# Antibody variants against a pyridoxamine 5'-phosphate oxidase-related protein

The target is a pyridoxamine 5'-phosphate oxidase-related FMN-binding protein from Herpetosiphonaceae.

Target sequence: MMRILAPAEALALLDELSVLRIAGFDQARSASYAVPLAFVRRDQCLLIAIRATGRLAQLLQQQPQGWCIEADQINPDWTFRSVVAQASAQPLADPHIALVALAERYGRNWPQWRPNAPIQAFSLELAAIQGRHKS

Starting antibody Fv (heavy chain H: and light chain L:, each numbered sequentially): VH: QVQLVQSGAEVKKPGASVKVSCKASGYTFTNDAIHWVRQAPGQGLEWMGYINPSGGNTKYAQNFQDRVTMTRDTSISTAYMELSRLRSDDTAVYYCARLDLSVNSPLSVYWGQGTTVTVSS VL: DIVMSQSPSSLSASVGDRVTITCKSSQSLSLGGNETSFLAWYQQKPGKSPKLLIYWTNKLASGVPDRFSGSGSGTDFTLTISSLQPEDFATYYCQQLLFGFTFGQGTKLEIK

Predicted starting complex, target first:
């Protein structure tokens, strides 16, 4: 039985899912772009922290609009939960809150975590959120 | 209006366990980790670990890794810290604390009132 | 775990004095080119829970008087009280917020 989640349920579901995918169009390369991310939710936004010199950081600064996020959990019996939303990025001038929140969620297993590594944090503002649950 | 209210003082014998509770109110319990910090008489603050109430994930300080268990019950907004195989040097005040990691706000830290645990023969 | 070391362990000073407390970490508390580091300072009075004074090295917490200031980077940090007041009698702790949130051993400040 598949159910469409209310928007508030879909937002809350993100707290139970470990990996986000972010996707968009790389205008400079005329190609789709998608990567997995660690994230932490604060209300209607997702906080991320990524390598400041990496391609995603460049794209989020140059093209802050037009992103899609997806997260899911799919079980061996094909039951699943999933969330999709539109996203727009805003760089955070002070990355400290995001870095502490991500460290509390993931520890040092967080893929972009590196001592002394250049880090840029963003807030991804979500819109048009849609969740699904197949039990 | 954020409050962290801890369970009352406990007296234990060496070898026993103690479980301290920390009930949160005034914010969304699952948003932020609950940290546990102890302070032995006349001593400094010692970080023990945290629990992330959302998923139940924990991180323990190395010195407590094999004796501490942190849990939570999200239905009553309560975190727990259990310390096993108690020794007399575990006598301390045990605090729970929350770092408020809200975007666009100054950092704030909220402390429970402390729970005195006395371990004596 | 990241080890935090404070000095001095205790000190006595008079009202109006400038007081400096230092804190060293066993590894850098900075990430990348960030100007400030993952360091906080707390004040604790007897029988009370700790009170946040300074976060991110040099930012004052809400309600903290501006006679308190923080500085430092990397592994070396300083708390300064520019003009000591009678209510500043307390123990002061640094804390790293990078990973595993450990504290320094404390500095007891006594007012003459």
């Amino acid at each position: 039985m598949m159910r469409i989640l209310a928007p508030a349920e879909a937002l809350a579901l993100l707290d139970e899912l470990s990996v986000l995918r972010i996707a968009g169009f790389d205008q400079a390369r005329s190609a789709s772009y998608a990567v997995p991310l660690a994230f932490v939710r604060r209300d209607q936004c997702l906080l991320i922290a990524i390598r400041a010199t990496g391609r995603l950081a460049q794209l989020l600064q140059q093209q802050p609009q037009g992103w899609c996020i997806e997260a899911d959990q799919i079980n061996p019996d094909w039951t699943f939960r999933s969330v999709v939303a539109q996203a727009s990025a805003q760089p955070l001038a002070d990355p400290h809150i995001a870095l502490v929140a991500l460290a509390e969620r993931y520890g040092r297993n967080w893929p972009q975590w590196r001592p002394n590594a250049p880090i840029q944090a963003f807030s991804l503002e979500l819109a048009a959120i849609q969740g699904r649950h197949k039990s | 209006q954020v409050q962290l209210v801890q369970s009352g003082a406990e007296v234990k014998k060496p070898g026993a366990s103690v479980k301290v509770s920390c009930k949160a109110s005034g914010y969304t319990f699952t948003n932020d980790a609950i940290h546990w910090v102890r302070q032995a008489p006349g001593q400094g603050l010692e970080w023990m670990g945290y629990i992330n109430p959302s998923g139940g994930n924990t991180k323990y300080a190395q010195n407590f890794q094999d004796r501490v268990t942190m849990t939570r019950d999200t239905s009553i907004s309560t975190a727990y810290m259990e310390l096993s195989r108690l020794r007399s040097d575990d006598t301390a005040v045990y605090y729970c604390a929350r770092l408020d990691l809200s975007v666009n706000s100054p950092l704030s830290v909220y402390w429970g009132q402390g729970t005195t645990v006395t371990v004596s023969s | 775990d990241i080890v935090m070391s404070q000095s001095p362990s205790s000190l006595s000073a008079s009202v109006g004095d400038r007081v400096t407390i230092t804190c060293k970490s066993s590894q850098s508390l900075s990430l990348g080119g960030n100007e400030t580091s993952f360091l906080a300072w707390y004040q604790q009075k007897p029988g009370k829970s700790p009170k946040l004074l300074i976060y991110w090295t040099n930012k004052l917490a809400s309600g903290v008087p501006d006679r308190f200031s923080g500085s430092g980077s990397g592994t070396d940090f300083t708390l300064t009280i520019s003009s000591l007041q009678p209510e500043d009698f307390a123990t002061y702790y640094c804390q790293q917020l990078l990973f595993g949130f450990t504290f320094g051993q404390g500095t007891k400040l006594e007012i003459k």

All structures and binding effects here are computed predictions that experiments would have to confirm.

## Step 1: L:L31->E

Problem: The starting design is the first reference, and target residues carry no prefix. L:L31, in CDR-L1, rests against L99 and R114. Is L:L31->E predicted to leave binding unchanged?

Solution: Yes, about unchanged, so the reference stays. The glutamate touches H96 instead, while L:L98 gains contact with W113, and L:F99 with A103 and W113. These gains may offset the lost leucine contacts.

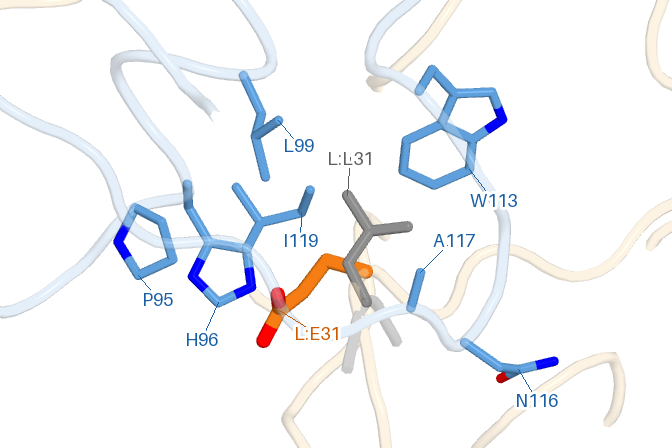
L:L31->E, with the old side chain gray, the new one orange, and target residues including H96, L99 and W113 blue. Dashes in these pictures mark polar contacts in a single prediction; the description keeps to bonds found in a majority of the models.

## Step 2: L:W56->H

Problem: L:W56, in CDR-L2, lies against H96, I97 and V100 on a target helix. Does L:W56->H make this a better binder in the prediction?

Solution: No, a far worse one, and the reference keeps tryptophan. The variant cannot be placed reliably on the target. Histidine is smaller and more polar, so it probably covers this largely hydrophobic patch poorly.

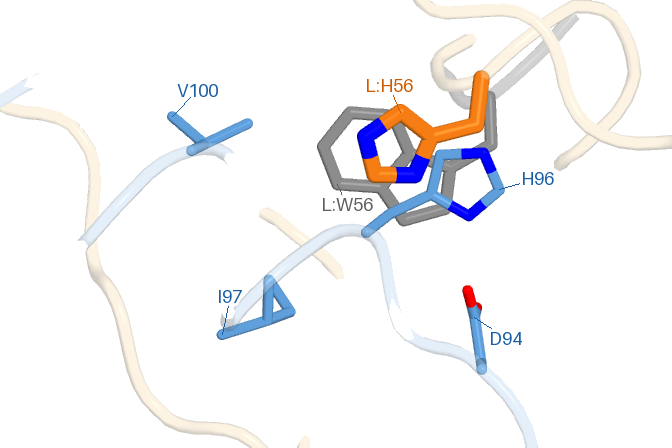
L:W56->H laid onto the reference pose, beside target D94, H96, I97 and V100.

## Step 3: L:W56->N

Problem: A small amide replaces the same tryptophan over H96, I97 and V100. Good or bad for predicted binding: L:W56->N?

Solution: Bad, by a wide margin, and the change is dropped. No trustworthy binding arrangement emerges. Asparagine can form hydrogen bonds, but the side chains of I97 and V100 offer it no partners, which may account for the loss.

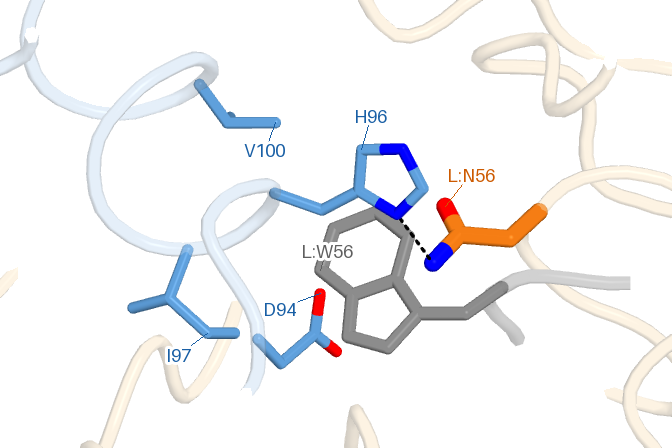
L:W56->N with target D94, H96, I97 and V100.

## Step 4: L:N34->R + L:F38->W

Problem: In CDR-L1, L:N34 grazes P95, while L:F38 sits against H96, L99 and V100. True or false: L:N34->R + L:F38->W strengthens modelled binding to the target.

Solution: False; predicted binding gets much weaker, and the reference stands. The complex is too uncertain to yield contacts. Tryptophan may be too bulky for the phenylalanine's place, but the arginine could also contribute.

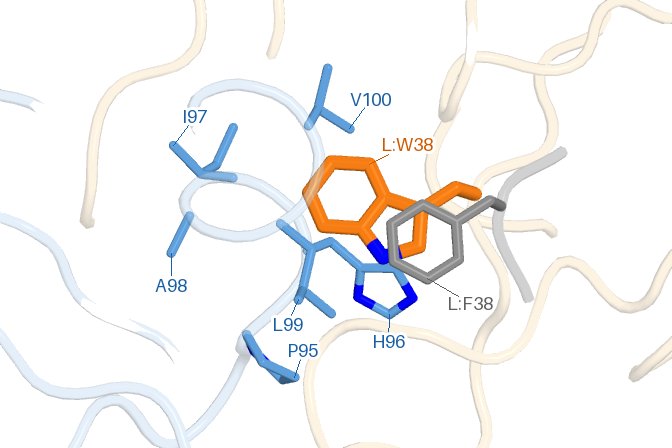
L:F38->W laid onto the reference pose, near target residues including H96, L99 and V100.

## Step 5: L:W56->E

Problem: An acidic side chain replaces the ring system that covers H96, I97 and V100. Is L:W56->E expected to leave binding unchanged?

Solution: No, predicted binding goes down sharply, and tryptophan stays. There is no dependable placement to inspect. Burying a charge against hydrophobic residues is generally costly, and nearby D94 might repel it.

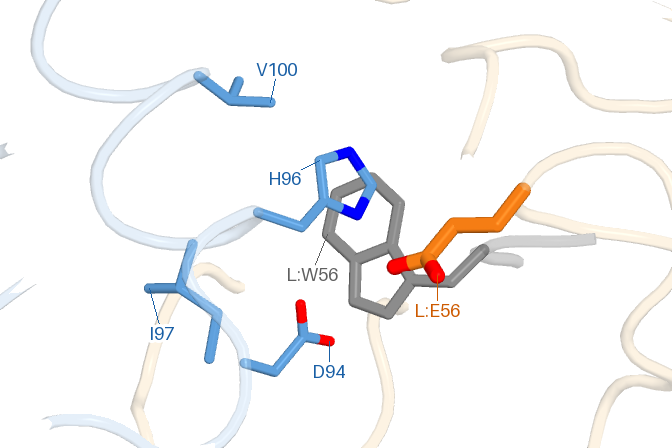
L:W56->E with target D94, H96, I97 and V100.

## Step 6: L:W56->L

Problem: Leucine offers a branched hydrocarbon where tryptophan meets H96, I97 and V100. Does L:W56->L make this a better binder in the prediction?

Solution: No, a worse one, so the reference holds. Leucine keeps only the H96 contact. Elsewhere, H:N31 gains a hydrogen bond to D43, L:T36 leans on H96, and H:A33 loses E104. The drop is milder than with the polar replacements, suggesting that hydrophobicity helps but cannot replace tryptophan's reach.

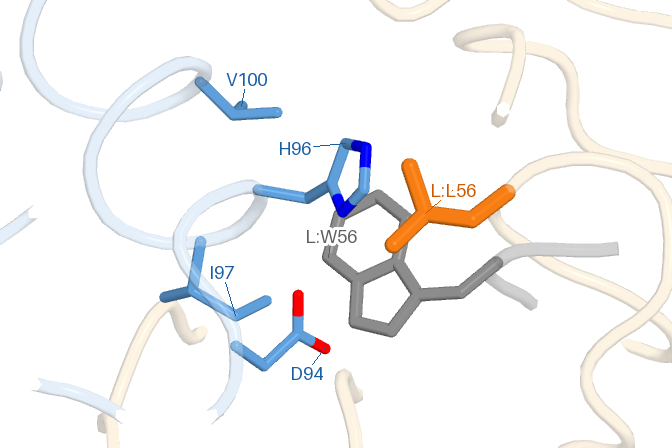
L:W56->L with target D94, H96, I97 and V100.

## Step 7: H:L101->V + L:F38->H

Problem: H:L101, in CDR-H3, nestles against I97, V100 and A101. L:F38 meets H96, L99 and V100 on the same helix. Good or bad for predicted binding: H:L101->V + L:F38->H?

Solution: Bad, and neither change is kept. The variant's position on the target is uncertain. Valine is shorter than leucine and histidine more polar than phenylalanine, so either could loosen the hydrophobic fit around V100.

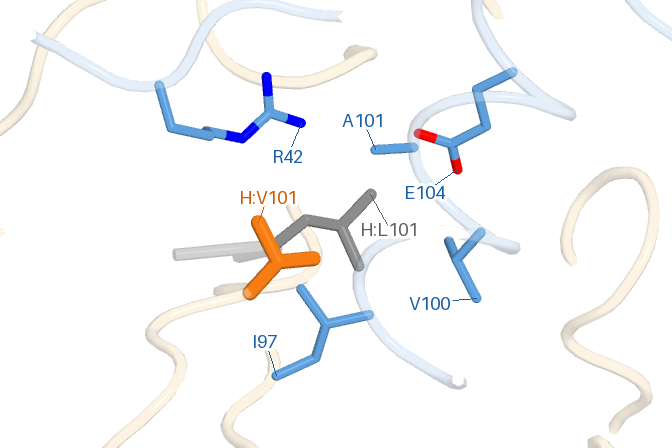
H:L101->V with target R42, I97, V100, A101 and E104.

## Step 8: H:G55->N

Problem: H:G55, in CDR-H2, makes no consistent contact with the target. True or false: H:G55->N strengthens modelled binding.

Solution: True, predicted binding improves, and this variant becomes the reference. Asparagine brushes D15 and R105. A neutral polar group plausibly suits these charged neighbours, though such faint contacts do not fully explain the gain.

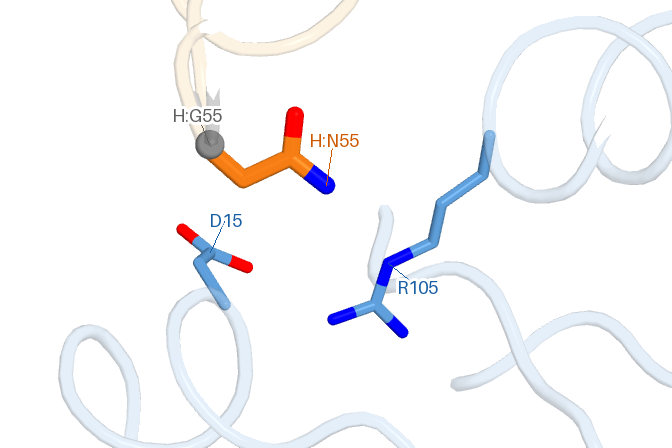
H:G55->N with target D15 and R105.

## Step 9: L:G32->S + L:T36->N

Problem: In CDR-L1, L:G32 skims N116, A117, P118 and I119, and L:T36 hydrogen-bonds to H96. Is L:G32->S + L:T36->N predicted to leave binding unchanged?

Solution: No, predicted binding goes up, and both changes enter the reference. Serine lightly touches N116, A117 and P118, while L:N36 makes a backbone hydrogen bond to H96. L:L31 picks up contact with H96, and L:W56 with I97. The loop may sit more snugly, but neither change can be credited alone.

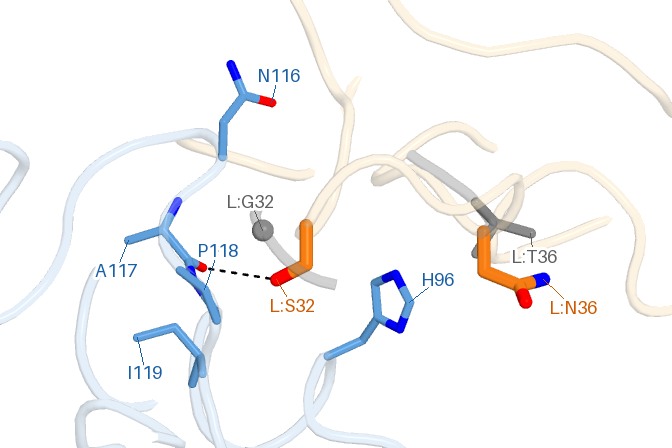
L:G32->S + L:T36->N with target H96 and N116 through I119.

## Step 10: L:W56->Y

Problem: In the current reference, L:W56 hydrogen-bonds to D94 as well as covering H96, I97 and V100. Does L:W56->Y make this a better binder in the prediction?

Solution: No, a far worse one, and the reference is retained. Tyrosine holds only H96, and L:L31 loses its own contact with that residue. An aromatic ring alone appears insufficient: tryptophan's fused rings probably span the patch while presenting an NH group to D94.

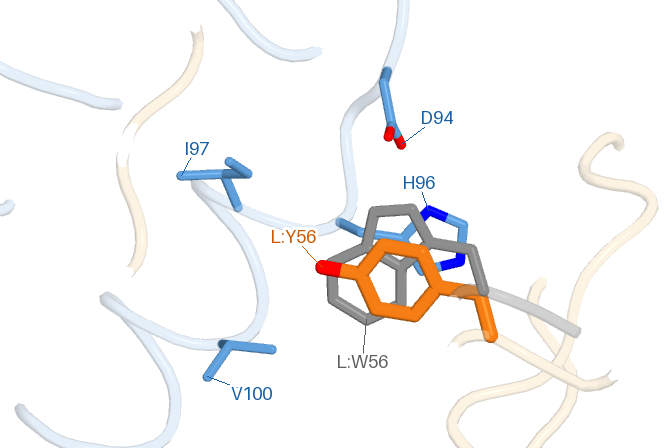
L:W56->Y with target D94, H96, I97 and V100.

## Step 11: H:V103->N

Problem: H:V103, in CDR-H3, touches L47 on a target strand and I97 on the helix. Good or bad for predicted binding: H:V103->N?

Solution: Neither good nor bad, so valine stays. Asparagine finds no lasting contact, L:L31 loses H96, and L:W56 loses I97. The contacts do not explain why these losses cost so little, though they may be peripheral.

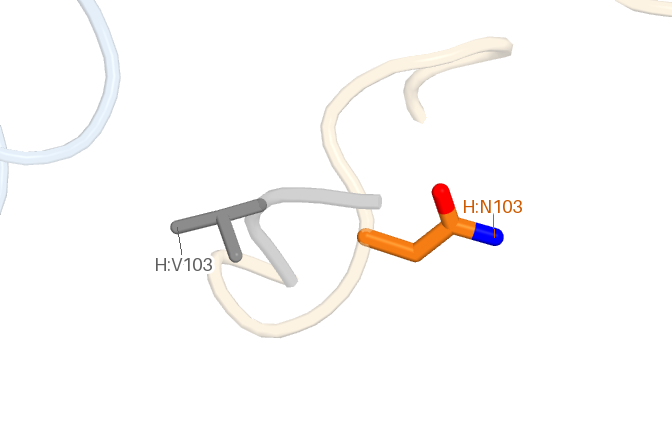
H:V103->N, with the reference laid onto the new pose and no target residue near enough to draw.

## Step 12: L:F38->W + L:L98->F

Problem: L:F38 contacts H96, L99 and V100, while L:L98, in CDR-L3, rests on W113. True or false: L:F38->W + L:L98->F strengthens modelled binding to the target.

Solution: False; predicted binding gets much weaker, and both changes are dropped. No reliable complex is obtained. Both side chains grow, so crowding is plausible. L:F38->W also appears in step 4, which casts suspicion on it without isolating its effect.

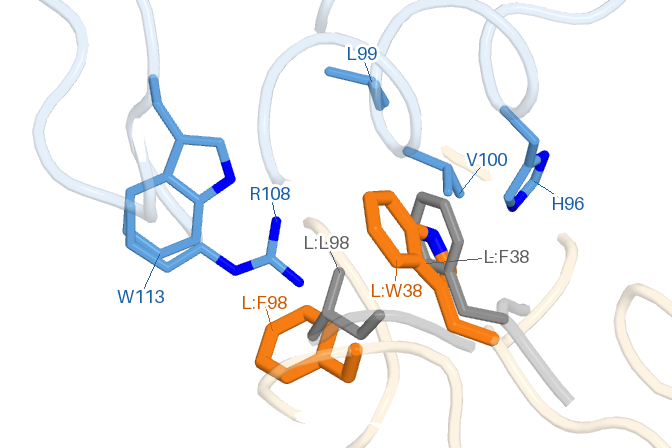
L:F38->W + L:L98->F with target H96, L99, V100, R108 and W113.

## Step 13: L:N34->L

Problem: L:N34, in CDR-L1, has no persistent target contact in the current reference. Is L:N34->L expected to leave binding unchanged?

Solution: No, predicted binding goes up, giving a new reference. Leucine settles against P95 and H96 at the start of the helix. Its nonpolar side chain likely suits their ring surfaces, apparently enough to outweigh L:L31 losing H96 and L99, and L:W56 losing I97.

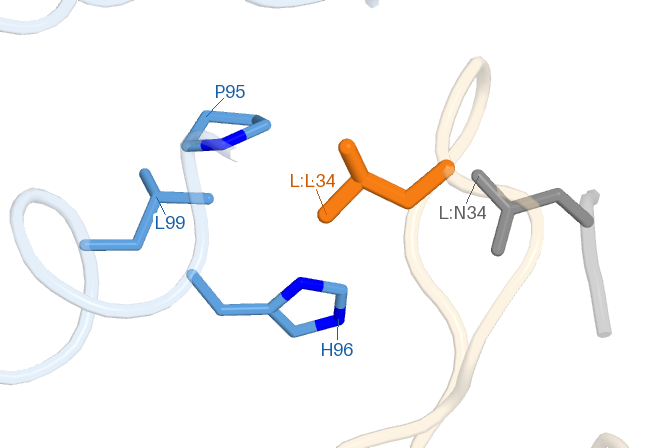
L:N34->L beside target P95, H96 and L99, with the preceding reference laid onto the new pose.

## Step 14: L:F38->S

Problem: A small polar side chain replaces the phenyl ring lying against H96, L99 and V100. Does L:F38->S make this a better binder in the prediction?

Solution: No, a far worse one, and phenylalanine stays. Serine only grazes H96 and V100, and the binder shifts. This single change suggests that the ring fills a hydrophobic space and helps seat the antibody.

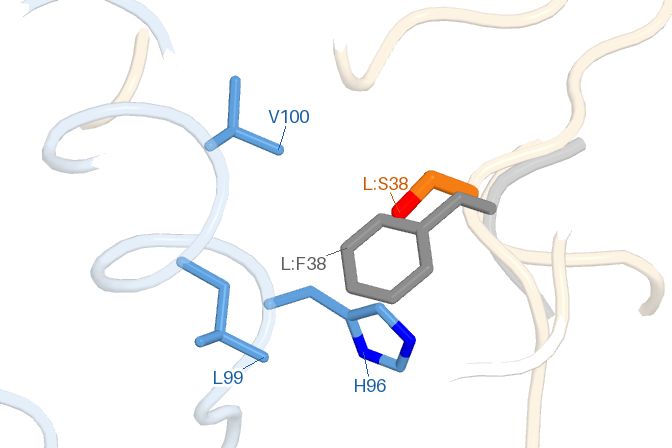
L:F38->S with target H96, L99 and V100.

## Step 15: H:A33->H + H:S54->Y

Problem: H:A33, in CDR-H1, just reaches E104, and H:S54, in CDR-H2, lies against D15. Good or bad for predicted binding: H:A33->H + H:S54->Y?

Solution: Bad, so the reference stands. The antibody adopts a different pose, with histidine against G107 and tyrosine lacking a stable partner. One or both rings may be too large for the previous arrangement.

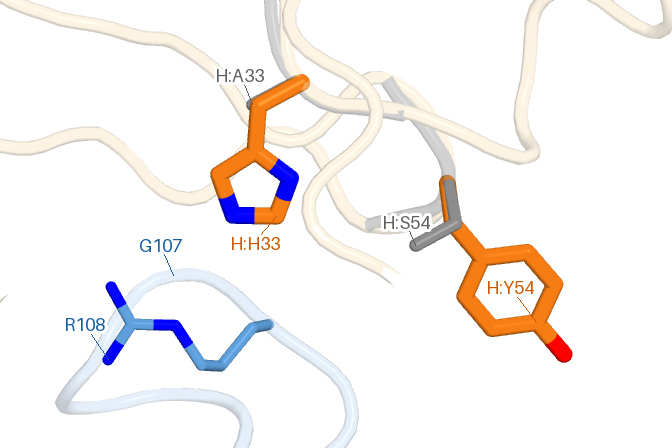
H:A33->H + H:S54->Y near target G107 and R108, with the reference laid onto the new pose.

## Step 16: H:N31->Y

Problem: H:N31, in CDR-H1, lies against R42, makes a backbone hydrogen bond to it, and also hydrogen-bonds to D43. True or false: H:N31->Y strengthens modelled binding to the target.

Solution: False; predicted binding gets weaker, and asparagine stays. Tyrosine keeps those interactions and adds hydrogen bonds to R41 and the D43 backbone, but H:Y50 loses its bond to the E104 backbone. Fitting the larger residue may disturb the interface elsewhere, although the contacts alone do not settle the cause.

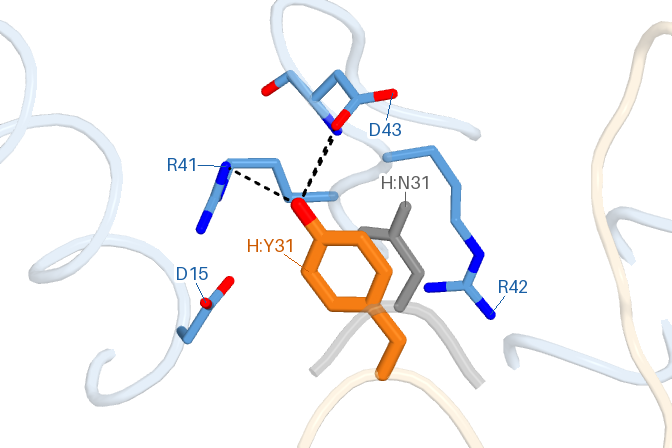
H:N31->Y with target D15, R41, R42 and D43.

## What the predictions favor

The best design in the series is the reference from step 13, carrying H:G55->N + L:G32->S + L:N34->L + L:T36->N. Its predicted binding is far better than the starting design's, and its interface is modelled with moderate confidence.

Final sequence: VH: QVQLVQSGAEVKKPGASVKVSCKASGYTFTNDAIHWVRQAPGQGLEWMGYINPSNGNTKYAQNFQDRVTMTRDTSISTAYMELSRLRSDDTAVYYCARLDLSVNSPLSVYWGQGTTVTVSS VL: DIVMSQSPSSLSASVGDRVTITCKSSQSLSLSGLENSFLAWYQQKPGKSPKLLIYWTNKLASGVPDRFSGSGSGTDFTLTISSLQPEDFATYYCQQLLFGFTFGQGTKLEIK

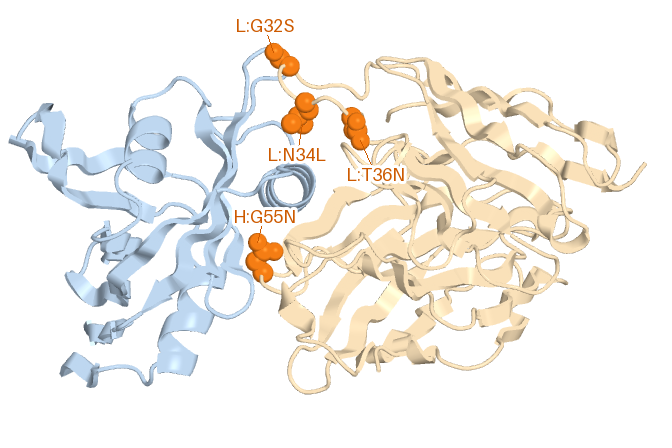
The final complex, with the target pale blue, the binder pale orange, and side chains that differ from the start as orange spheres.

The predictions favor well-fitted hydrophobic side chains along the target helix that begins at P95. The clearest preferences are tryptophan at L:56, where every replacement tried fares worse, and phenylalanine at L:38. Leucine at L:34 extends this coverage to P95. H:L101 covers I97, V100 and A101, though its contribution is never isolated.

Polar contacts flank this core in the model. H:D32 and H:D100 form salt bridges with R42, despite the like charge of H:R98 nearby, and H:H35 and H:Y50 hydrogen-bond to E104. None of these binder residues is varied, so their importance is inferred from the structure, as is that of L:F99 against A103, R108 and W113.

At the edges, the predictions favor modest polar residues: asparagine at H:31 and H:55, and L:S32 together with L:N36. L:31 tolerates glutamate and H:103 tolerates asparagine, without benefit. The changes to avoid are replacing L:W56, shrinking L:F38 to a small polar residue, and putting tyrosine at H:31. Larger rings at L:38, L:98, H:33 and H:54 also look unfavorable, though that evidence comes only from paired changes.